The surface we are looking at is a patch of strands and loops, rich in tyrosines, on a cyclophilin-like domain-containing protein from Eubacteriales. A 70-residue minibinder covers it with its third helix. Every structure here, and every verdict on whether a swap helps, hurts or preserves binding, is computed rather than measured.

Here is the target: MLCLIITVGSKVFSAKLYDNQTTQALVKQFPLTVDMSELNGNEKYYYLSNTLPTASEQLGKIHAGDIMLYGDGYLVVFYETFSSSYNYTRLGYVEDAVSFVQVVGDGNIKVTFDLAKHEKT

And here is the starting binder: DPVTVNDLARRVQRIARTADSVEEAERRMSATVEEYASQFSDRELSFLYYIHAQNTEYAERRLARLAEAQ

Structure prediction before any mutation:
Amino acid sequence: MLCLIITVGSKVFSAKLYDNQTTQALVKQFPLTVDMSELNGNEKYYYLSNTLPTASEQLGKIHAGDIMLYGDGYLVVFYETFSSSYNYTRLGYVEDAVSFVQVVGDGNIKVTFDLAKHEKT
Amino acid sequence: DPVTVNDLARRVQRIARTADSVEEAERRMSATVEEYASQFSDRELSFLYYIHAQNTEYAERRLARLAEAQ
Repeated sequence: MLCLIITVGSKVFSAKLYDNQTTQALVKQFPLTVDMSELNGNEKYYYLSNTLPTASEQLGKIHAGDIMLYGDGYLVVFYETFSSSYNYTRLGYVEDAVSFVQVVGDGNIKVTFDLAKHEKT
Repeated sequence: DPVTVNDLARRVQRIARTADSVEEAERRMSATVEEYASQFSDRELSFLYYIHAQNTEYAERRLARLAEAQ
């Protein structure tokens, strides 16, 4: 697991990334500041300029704070818990999802993804 | 002016937030995607159909809640 910092406005959240081929490619783009778009009242997404390796699987259940890749280029952060029939590549999760949900709201958000400081040494 | 995937996704979302019925939302979203389909790769279209399906779900919930509130 890699330790991440996710910044939304002035709020900072700790997150974890699984160690896989996809996340190894993703972290090469960090620090990544993106305007994430609202979708379906349960997720924020951003279309990455570059494709990533995929290992899509049908998860069945999504949890608030889950970080996923849809297809090979759509970074998704969920902020609700629900059942889903879609396939995603698992990337990681926000640790304090309850606090994260209260901050992200129902609109578009500007988000920075970065490695935690101790991961950069 | 070329329309981006993100621009089209935003237009589809606006339809889902404002349509008076699910049938209207689906019709308008499909027409919007089809109008620009030739500008997008198969991968971009696959994402736009994902966006369309997600916004249909949103519209269904929104309109159901409005009907219950009446």

At the outset, the binder's Arg43 forms a salt bridge with target Asp72. Its Phe47, Tyr50 and Ile51 lie against the target's Leu39 and several tyrosines, with Tyr50 also hydrogen bonding to target Glu43 and Tyr88. Farther along, binder Gln54, Glu57, Tyr58 and Arg61 gather around target Asn40. Each candidate makes one swap in the binder, always on the best design so far.

We begin with Thr56→Ile, which is predicted to be about equivalent to the starting design. This position is on the third helix, but neither side chain makes a lasting contact with the target. We keep threonine.

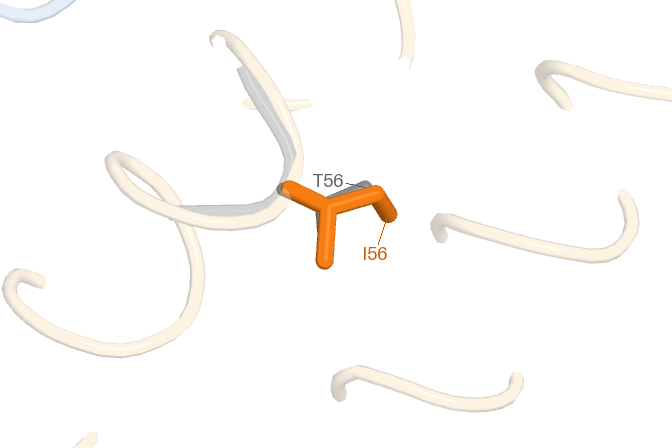
Thr56→Ile, with the old side chain in gray and the new in orange; target residues, blue in close-ups, are too distant to appear here. In every panel, a dashed line is a polar contact in that particular model; the text goes by what most predictions agree on, which may be fewer bonds.

With Tyr58→Leu, the predicted interface is worse than that of the starting design. The tyrosine rests against target Asn40 and shares a backbone hydrogen bond with it, while the leucine version cannot be placed reliably. Perhaps a branched aliphatic group is a poor substitute for the flat ring.

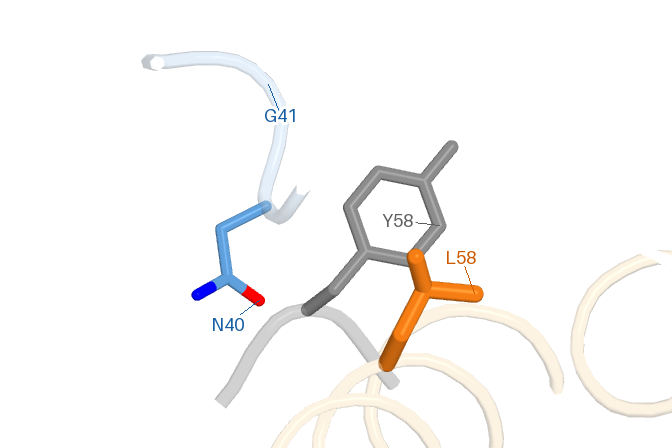
Tyr58→Leu beside target Asn40 and Gly41.

Carrying Tyr58→Asn, the binder is expected to bind more weakly than the starting design, and again its placement is uncertain. Neither a greasy nor a small polar replacement serves, which suggests that the ring against target Asn40 matters. Tyr58 stays.

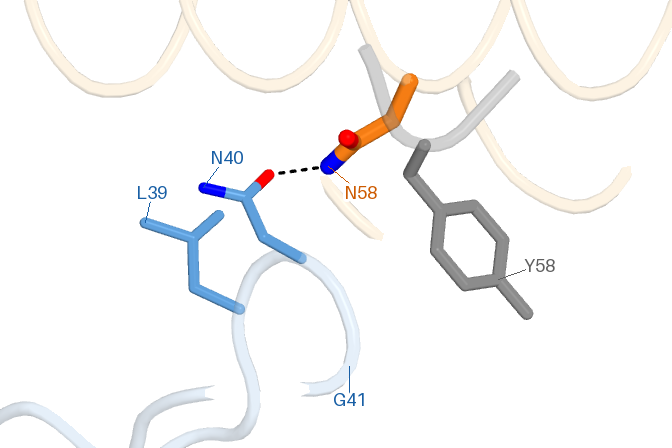
Tyr58→Asn with target Leu39, Asn40 and Gly41.

Now, when it comes to Glu57→Gln, predicted binding stays about where it was. The amide hydrogen bonds to target Asn40 just as the acid does, so the charge seems dispensable in this arrangement. Binder Phe47 loses touch with target Tyr70 at no evident cost. We keep glutamate.

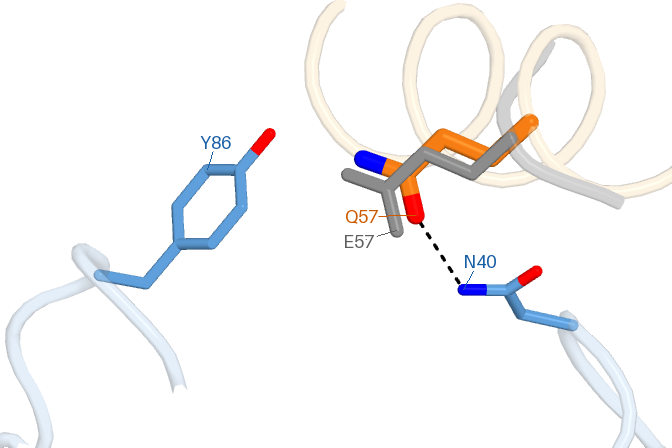
Glu57→Gln with target Asn40 and Tyr86.

The effect of Phe47→Arg on computed binding is strongly favorable. The phenylalanine lies against target Tyr45, Tyr70 and Tyr74; the arginine instead hydrogen bonds to Tyr45 and has a backbone hydrogen bond with Tyr74. Tyrosines offer polar partners as well as rings, so a tyrosine patch need not call for a hydrophobic residue.

The whole binder also shifts. Its Arg43 leaves target Asp72 for Tyr47 and Leu48, and its Tyr50 lets go of target Tyr86 and Tyr88. The gain may owe as much to this new seating as to the arginine's own bonds. This becomes the best design so far, and we carry Arg47 forward.

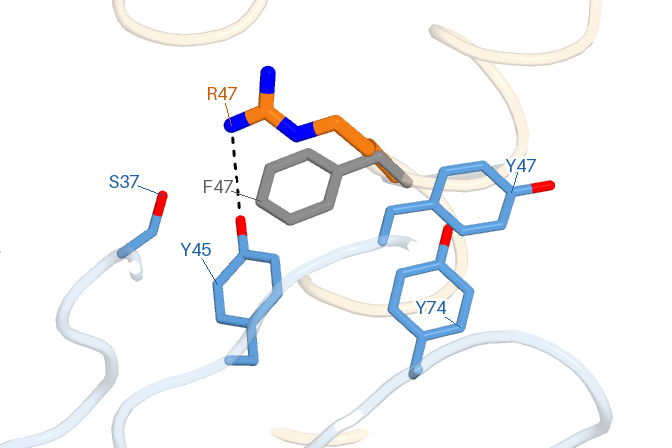
Phe47→Arg, with the old binder laid onto the new pose, near target Ser37, Tyr45, Tyr47 and Tyr74.

Set against that new design, Arg43→Lys is predicted to be worse. The arginine leans on target Tyr47 and hydrogen bonds to the backbone of Tyr47 and Leu48. Lysine keeps the packing but loses those bonds, and binder Ser46 parts from target Tyr47, although binder Asn55 gains a bond to target Asn40. Positive charge alone is apparently not enough, so we retain arginine, with its branched array of donors.

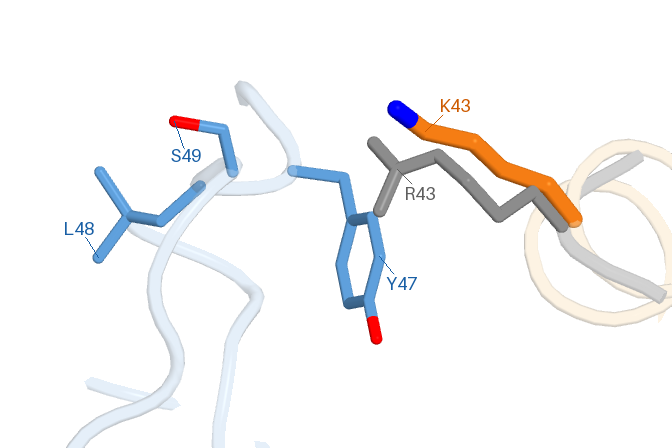
Arg43→Lys beside target Tyr47, Leu48 and Ser49.

The modelled interface for Gln54→Ala is far worse than that of the best design so far. In the shifted arrangement, the glutamine touches target Leu39 and Glu43, hydrogen bonds to Tyr88 and has a backbone bond with Asn40. Alanine yields no dependable placement, plausibly because a methyl group leaves this space unfilled. We drop the swap.

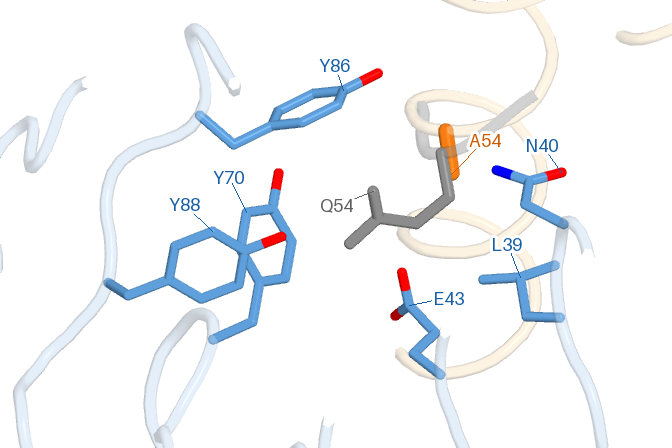
Gln54→Ala among target Leu39, Asn40, Glu43, Tyr70, Tyr86 and Tyr88.

With Ile51→Leu on board, the design is predicted to be a much weaker binder. Locally, nothing explains this: isoleucine touches target Leu39, and leucine touches both Leu39 and Tyr45. Binder Gln13 and Asn55 even gain bonds to target Asn40.

But binder Arg43 loses its bond to target Leu48, binder Ser46 its bond to target Tyr47, and binder Tyr50 its packing against target Leu39. Moving the side chain's branch point may unsettle the neighbors, and we stay with isoleucine.

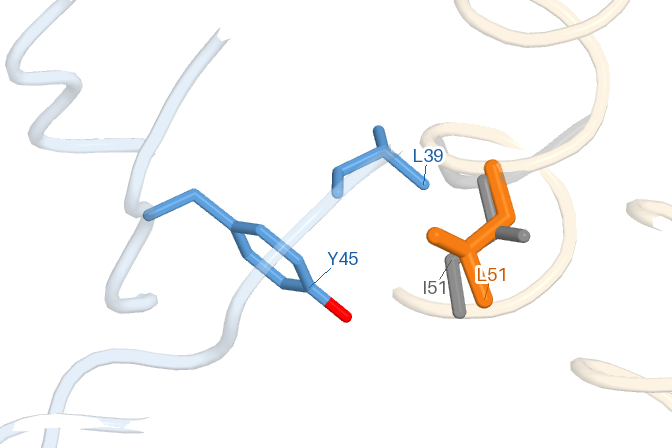
Ile51→Leu against target Leu39 and Tyr45.

As for Glu57→Ser, computed binding gets much worse. Since the shift, the glutamate lies against target Ser84 and Tyr86, hydrogen bonding to Ser84 and the backbone of Ser85. Serine is probably too short to reach that loop, and the complex becomes uncertain. The glutamine tolerated earlier had the same length as glutamate, though it was tried in the old arrangement. Glu57 remains.

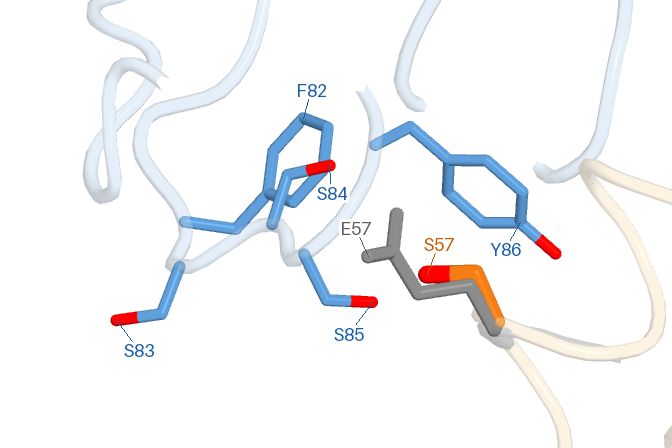
Glu57→Ser beside the target stretch from Phe82 to Tyr86.

The predicted effect of Tyr50→Phe is severely detrimental. The tyrosine nestles among target Leu39, Glu43, Tyr45, Tyr70 and Tyr74, and hydrogen bonds to Glu43. Phenylalanine keeps most of that packing and adds target Val76, but loses Glu43 altogether.

Elsewhere, binder Gln54 also leaves target Glu43, binder Arg43 loses its bond to target Leu48, and binder Asn55 gains one to target Asn40. Since only a hydroxyl is removed, its bond to the acid looks like an anchor. We keep tyrosine.

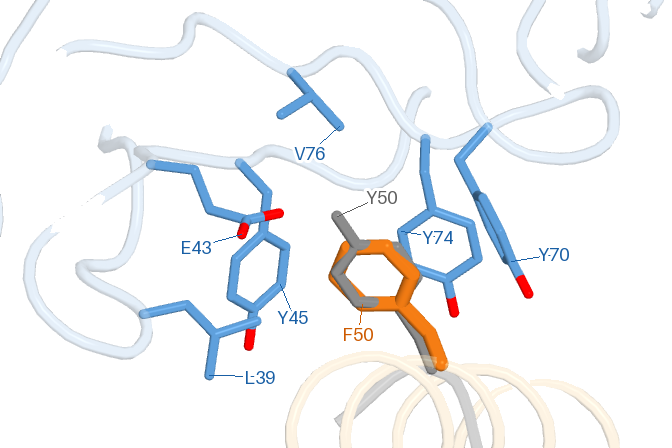
Tyr50→Phe among target Leu39, Glu43, Tyr45, Tyr70, Tyr74 and Val76.

Compared with the best design so far, Gln13→Ser comes out about equal in the prediction. From the first helix, glutamine only grazes target Asn40, and serine only grazes Leu39. Binder Gln54 and Asn55 gain hydrogen bonds, while binder Ala53 loses its packing against target Tyr86. With no clear net benefit, the swap is left behind.

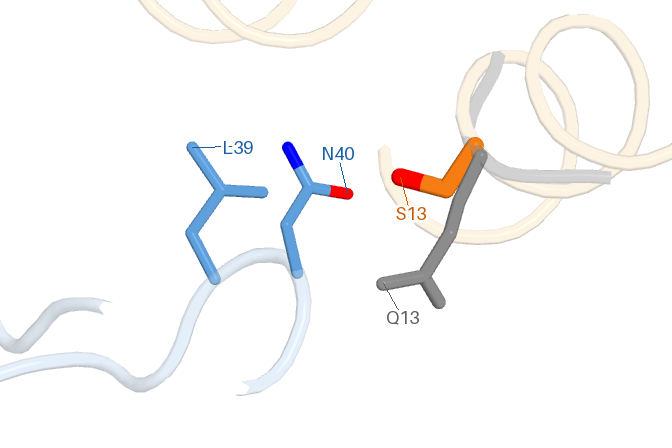
Gln13→Ser near target Leu39 and Asn40.

For Ala53→Phe, the interface is expected to be far worse. The alanine sits against target Tyr86 and shares a backbone hydrogen bond with it. With phenylalanine, no convincing complex emerges, most likely because there is no room for a ring. Alanine stays.

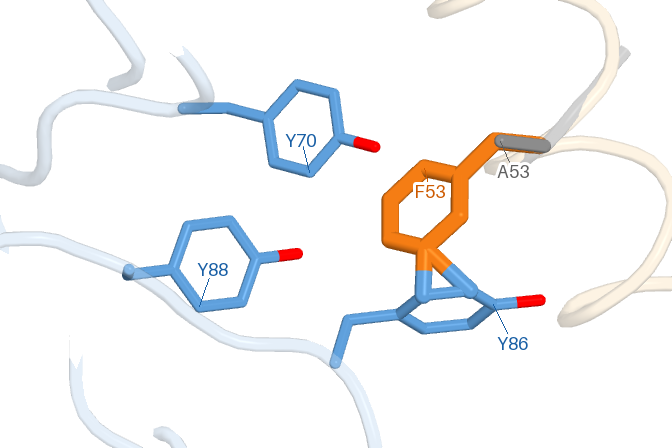
Ala53→Phe with target Tyr70, Tyr86 and Tyr88.

Carrying Arg43→Ile, the binder is predicted to hold on much more weakly. The arginine's bonds to the target backbone disappear, as does its packing against target Tyr47, and binder Ser46 loses that tyrosine too. Lysine at least kept the packing, so both reach and hydrogen bonding seem to count. We discard this candidate.

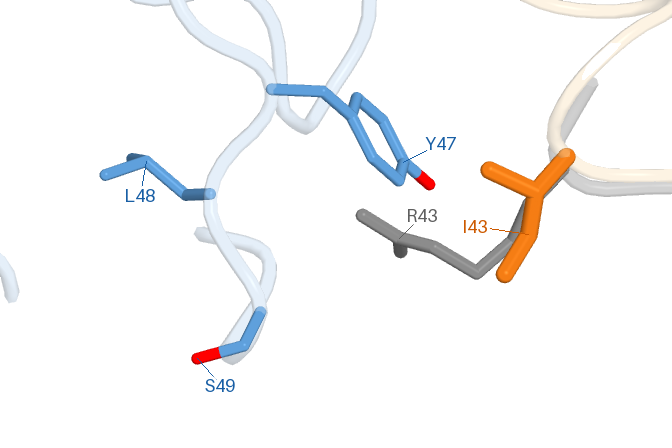
Arg43→Ile beside target Tyr47, Leu48 and Ser49.

Turning to Tyr50→Met, modelled binding falls sharply, and the binder has no trustworthy placement. Methionine offers neither a ring for the target's tyrosine cluster nor a hydroxyl for its Glu43, which may be why. We pass it over.

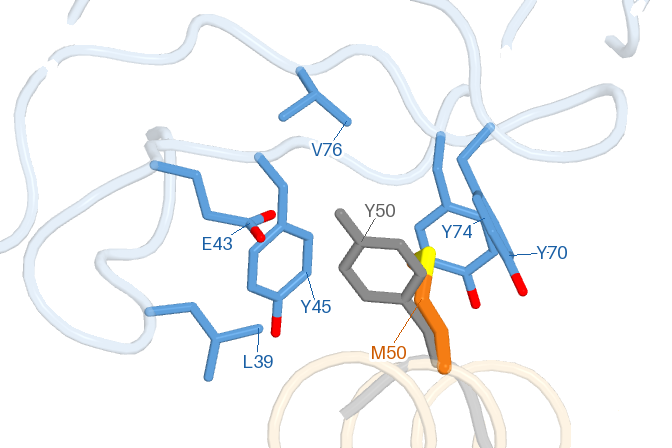
Tyr50→Met, laid onto the earlier design's pose, with target Leu39, Glu43, Tyr45, Tyr70, Tyr74 and Val76.

The effect of Tyr50→Val on predicted binding is also very damaging, with no reliable structure to inspect. Valine is short, branches close to the backbone and presumably cannot span the distance to target Glu43 and the surrounding rings. Tyr50 is retained.

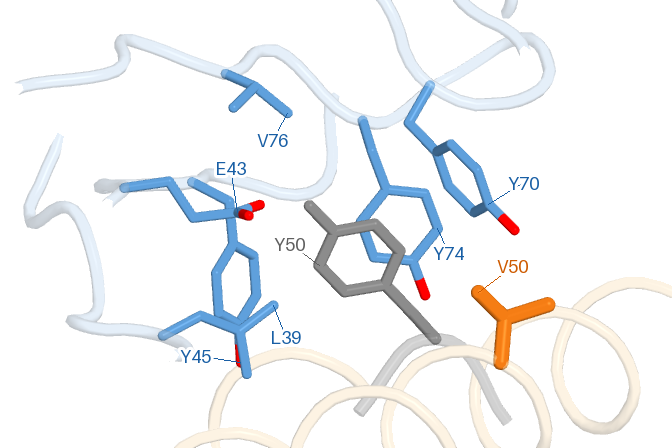
Tyr50→Val among target Leu39, Glu43, Tyr45, Tyr70, Tyr74 and Val76.

Against the best design so far, Gln54→Met is predicted to be better. The glutamine's hydrogen bonds with target Asn40 and Tyr88 go, along with its contact with Glu43. Methionine keeps target Leu39 and adds packing against Tyr70 and Tyr86. Taken with the alanine result, this suggests that the site rewards a long side chain, and prefers a flexible, nonpolar one among those rings. Met54 joins Arg47 in the best design so far.

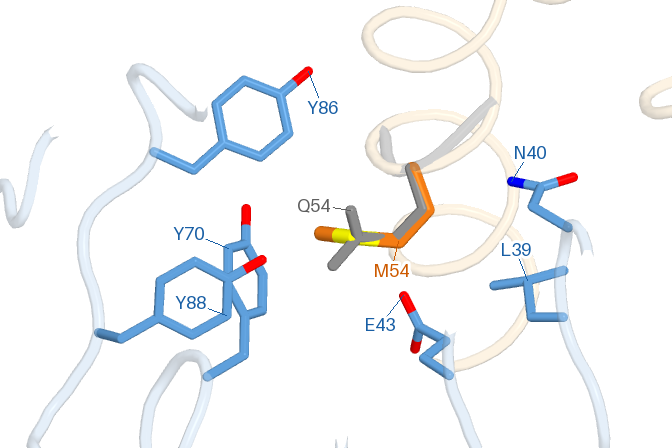
Gln54→Met among target Leu39, Asn40, Glu43, Tyr70, Tyr86 and Tyr88.

With Val3→Ile, the computed interface is about equal to that of this updated design. The position lies in a loop near the binder's amino terminus, where neither residue steadily engages the target. We keep valine.

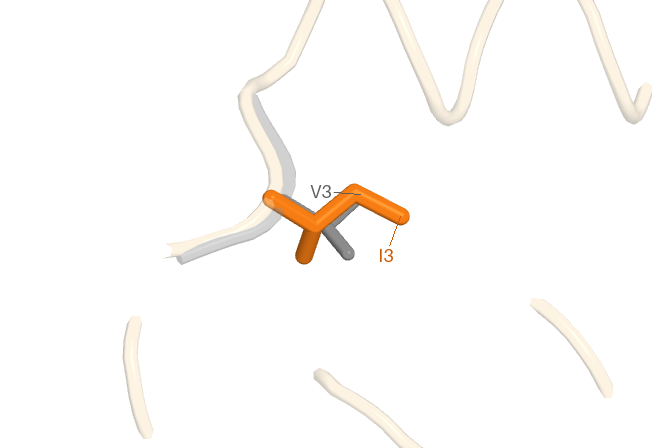
Val3→Ile, with no target residue near enough to draw.

Bearing Leu63→Met, the binder is expected to bind much as the best design so far does. Neither side chain, late in the third helix, has a lasting target contact. Binder Glu57 loses its bond to the backbone of target Ser85 without an apparent penalty. Leucine stays.

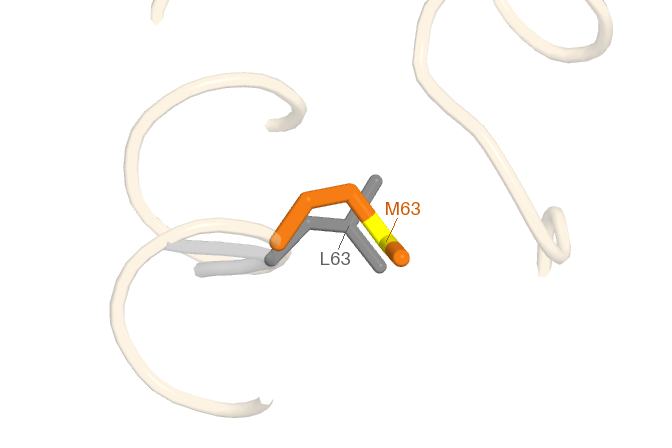
Leu63→Met, with no target residue close enough to show.

When it comes to Tyr50→Arg, predicted binding gets far worse, and the binder's position is unresolved. You might expect arginine to pair with target Glu43, but a possible salt bridge does not seem to replace the tyrosine's combination of ring packing and a well-placed hydroxyl. The swap is not kept.

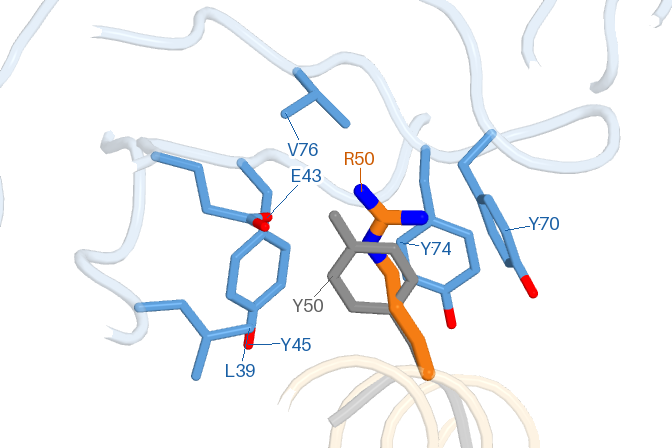
Tyr50→Arg, laid onto the earlier design's pose, with target Leu39, Glu43, Tyr45, Tyr70, Tyr74 and Val76.

The best design overall, then, carries Phe47→Arg + Gln54→Met. It is predicted to bind far better than the start, and its interface is modelled with confidence.

Here is its sequence: DPVTVNDLARRVQRIARTADSVEEAERRMSATVEEYASQFSDRELSRLYYIHAMNTEYAERRLARLAEAQ

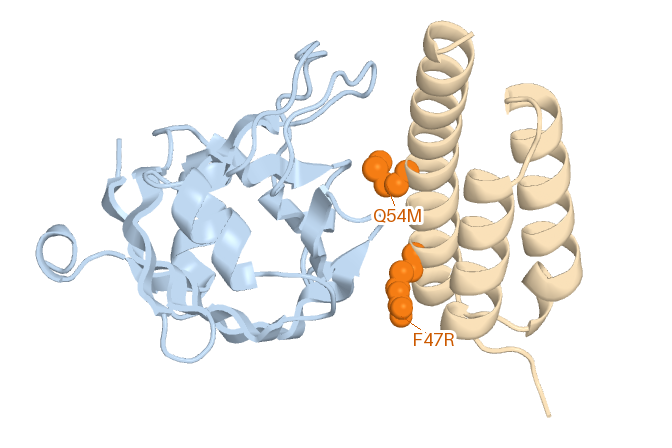
The whole final complex, with the target in pale blue, the binder in pale orange and the side chains from Phe47→Arg + Gln54→Met as orange spheres.

So what does this target want? The predictions favor a helix centered on binder Tyr50, with its ring among the target's Leu39 and tyrosines and its hydroxyl on target Glu43. Toward one end, they favor arginine at binder position 47, bonding with target Tyr45 and Tyr74, and another at 43, reaching the backbone of target Tyr47 and Leu48. In the middle, they prefer isoleucine at 51, a small alanine at 53 and a long, nonpolar methionine at 54.

Toward the other end, they favor glutamate at 57 for the target's serine loop, and tyrosine at 58 against target Asn40, though that position was tested only before the shift. Binder Ser46 bonds to target Tyr47 and Tyr74, and binder Arg61 rests on target Phe82, but neither was varied. The swaps at peripheral positions 3, 13, 56 and 63 make little difference. What the predictions warn against is replacing Tyr50, even with phenylalanine, shortening the side chains at 43, 54 or 57, crowding 53, and assuming that leucine can stand in for isoleucine at 51.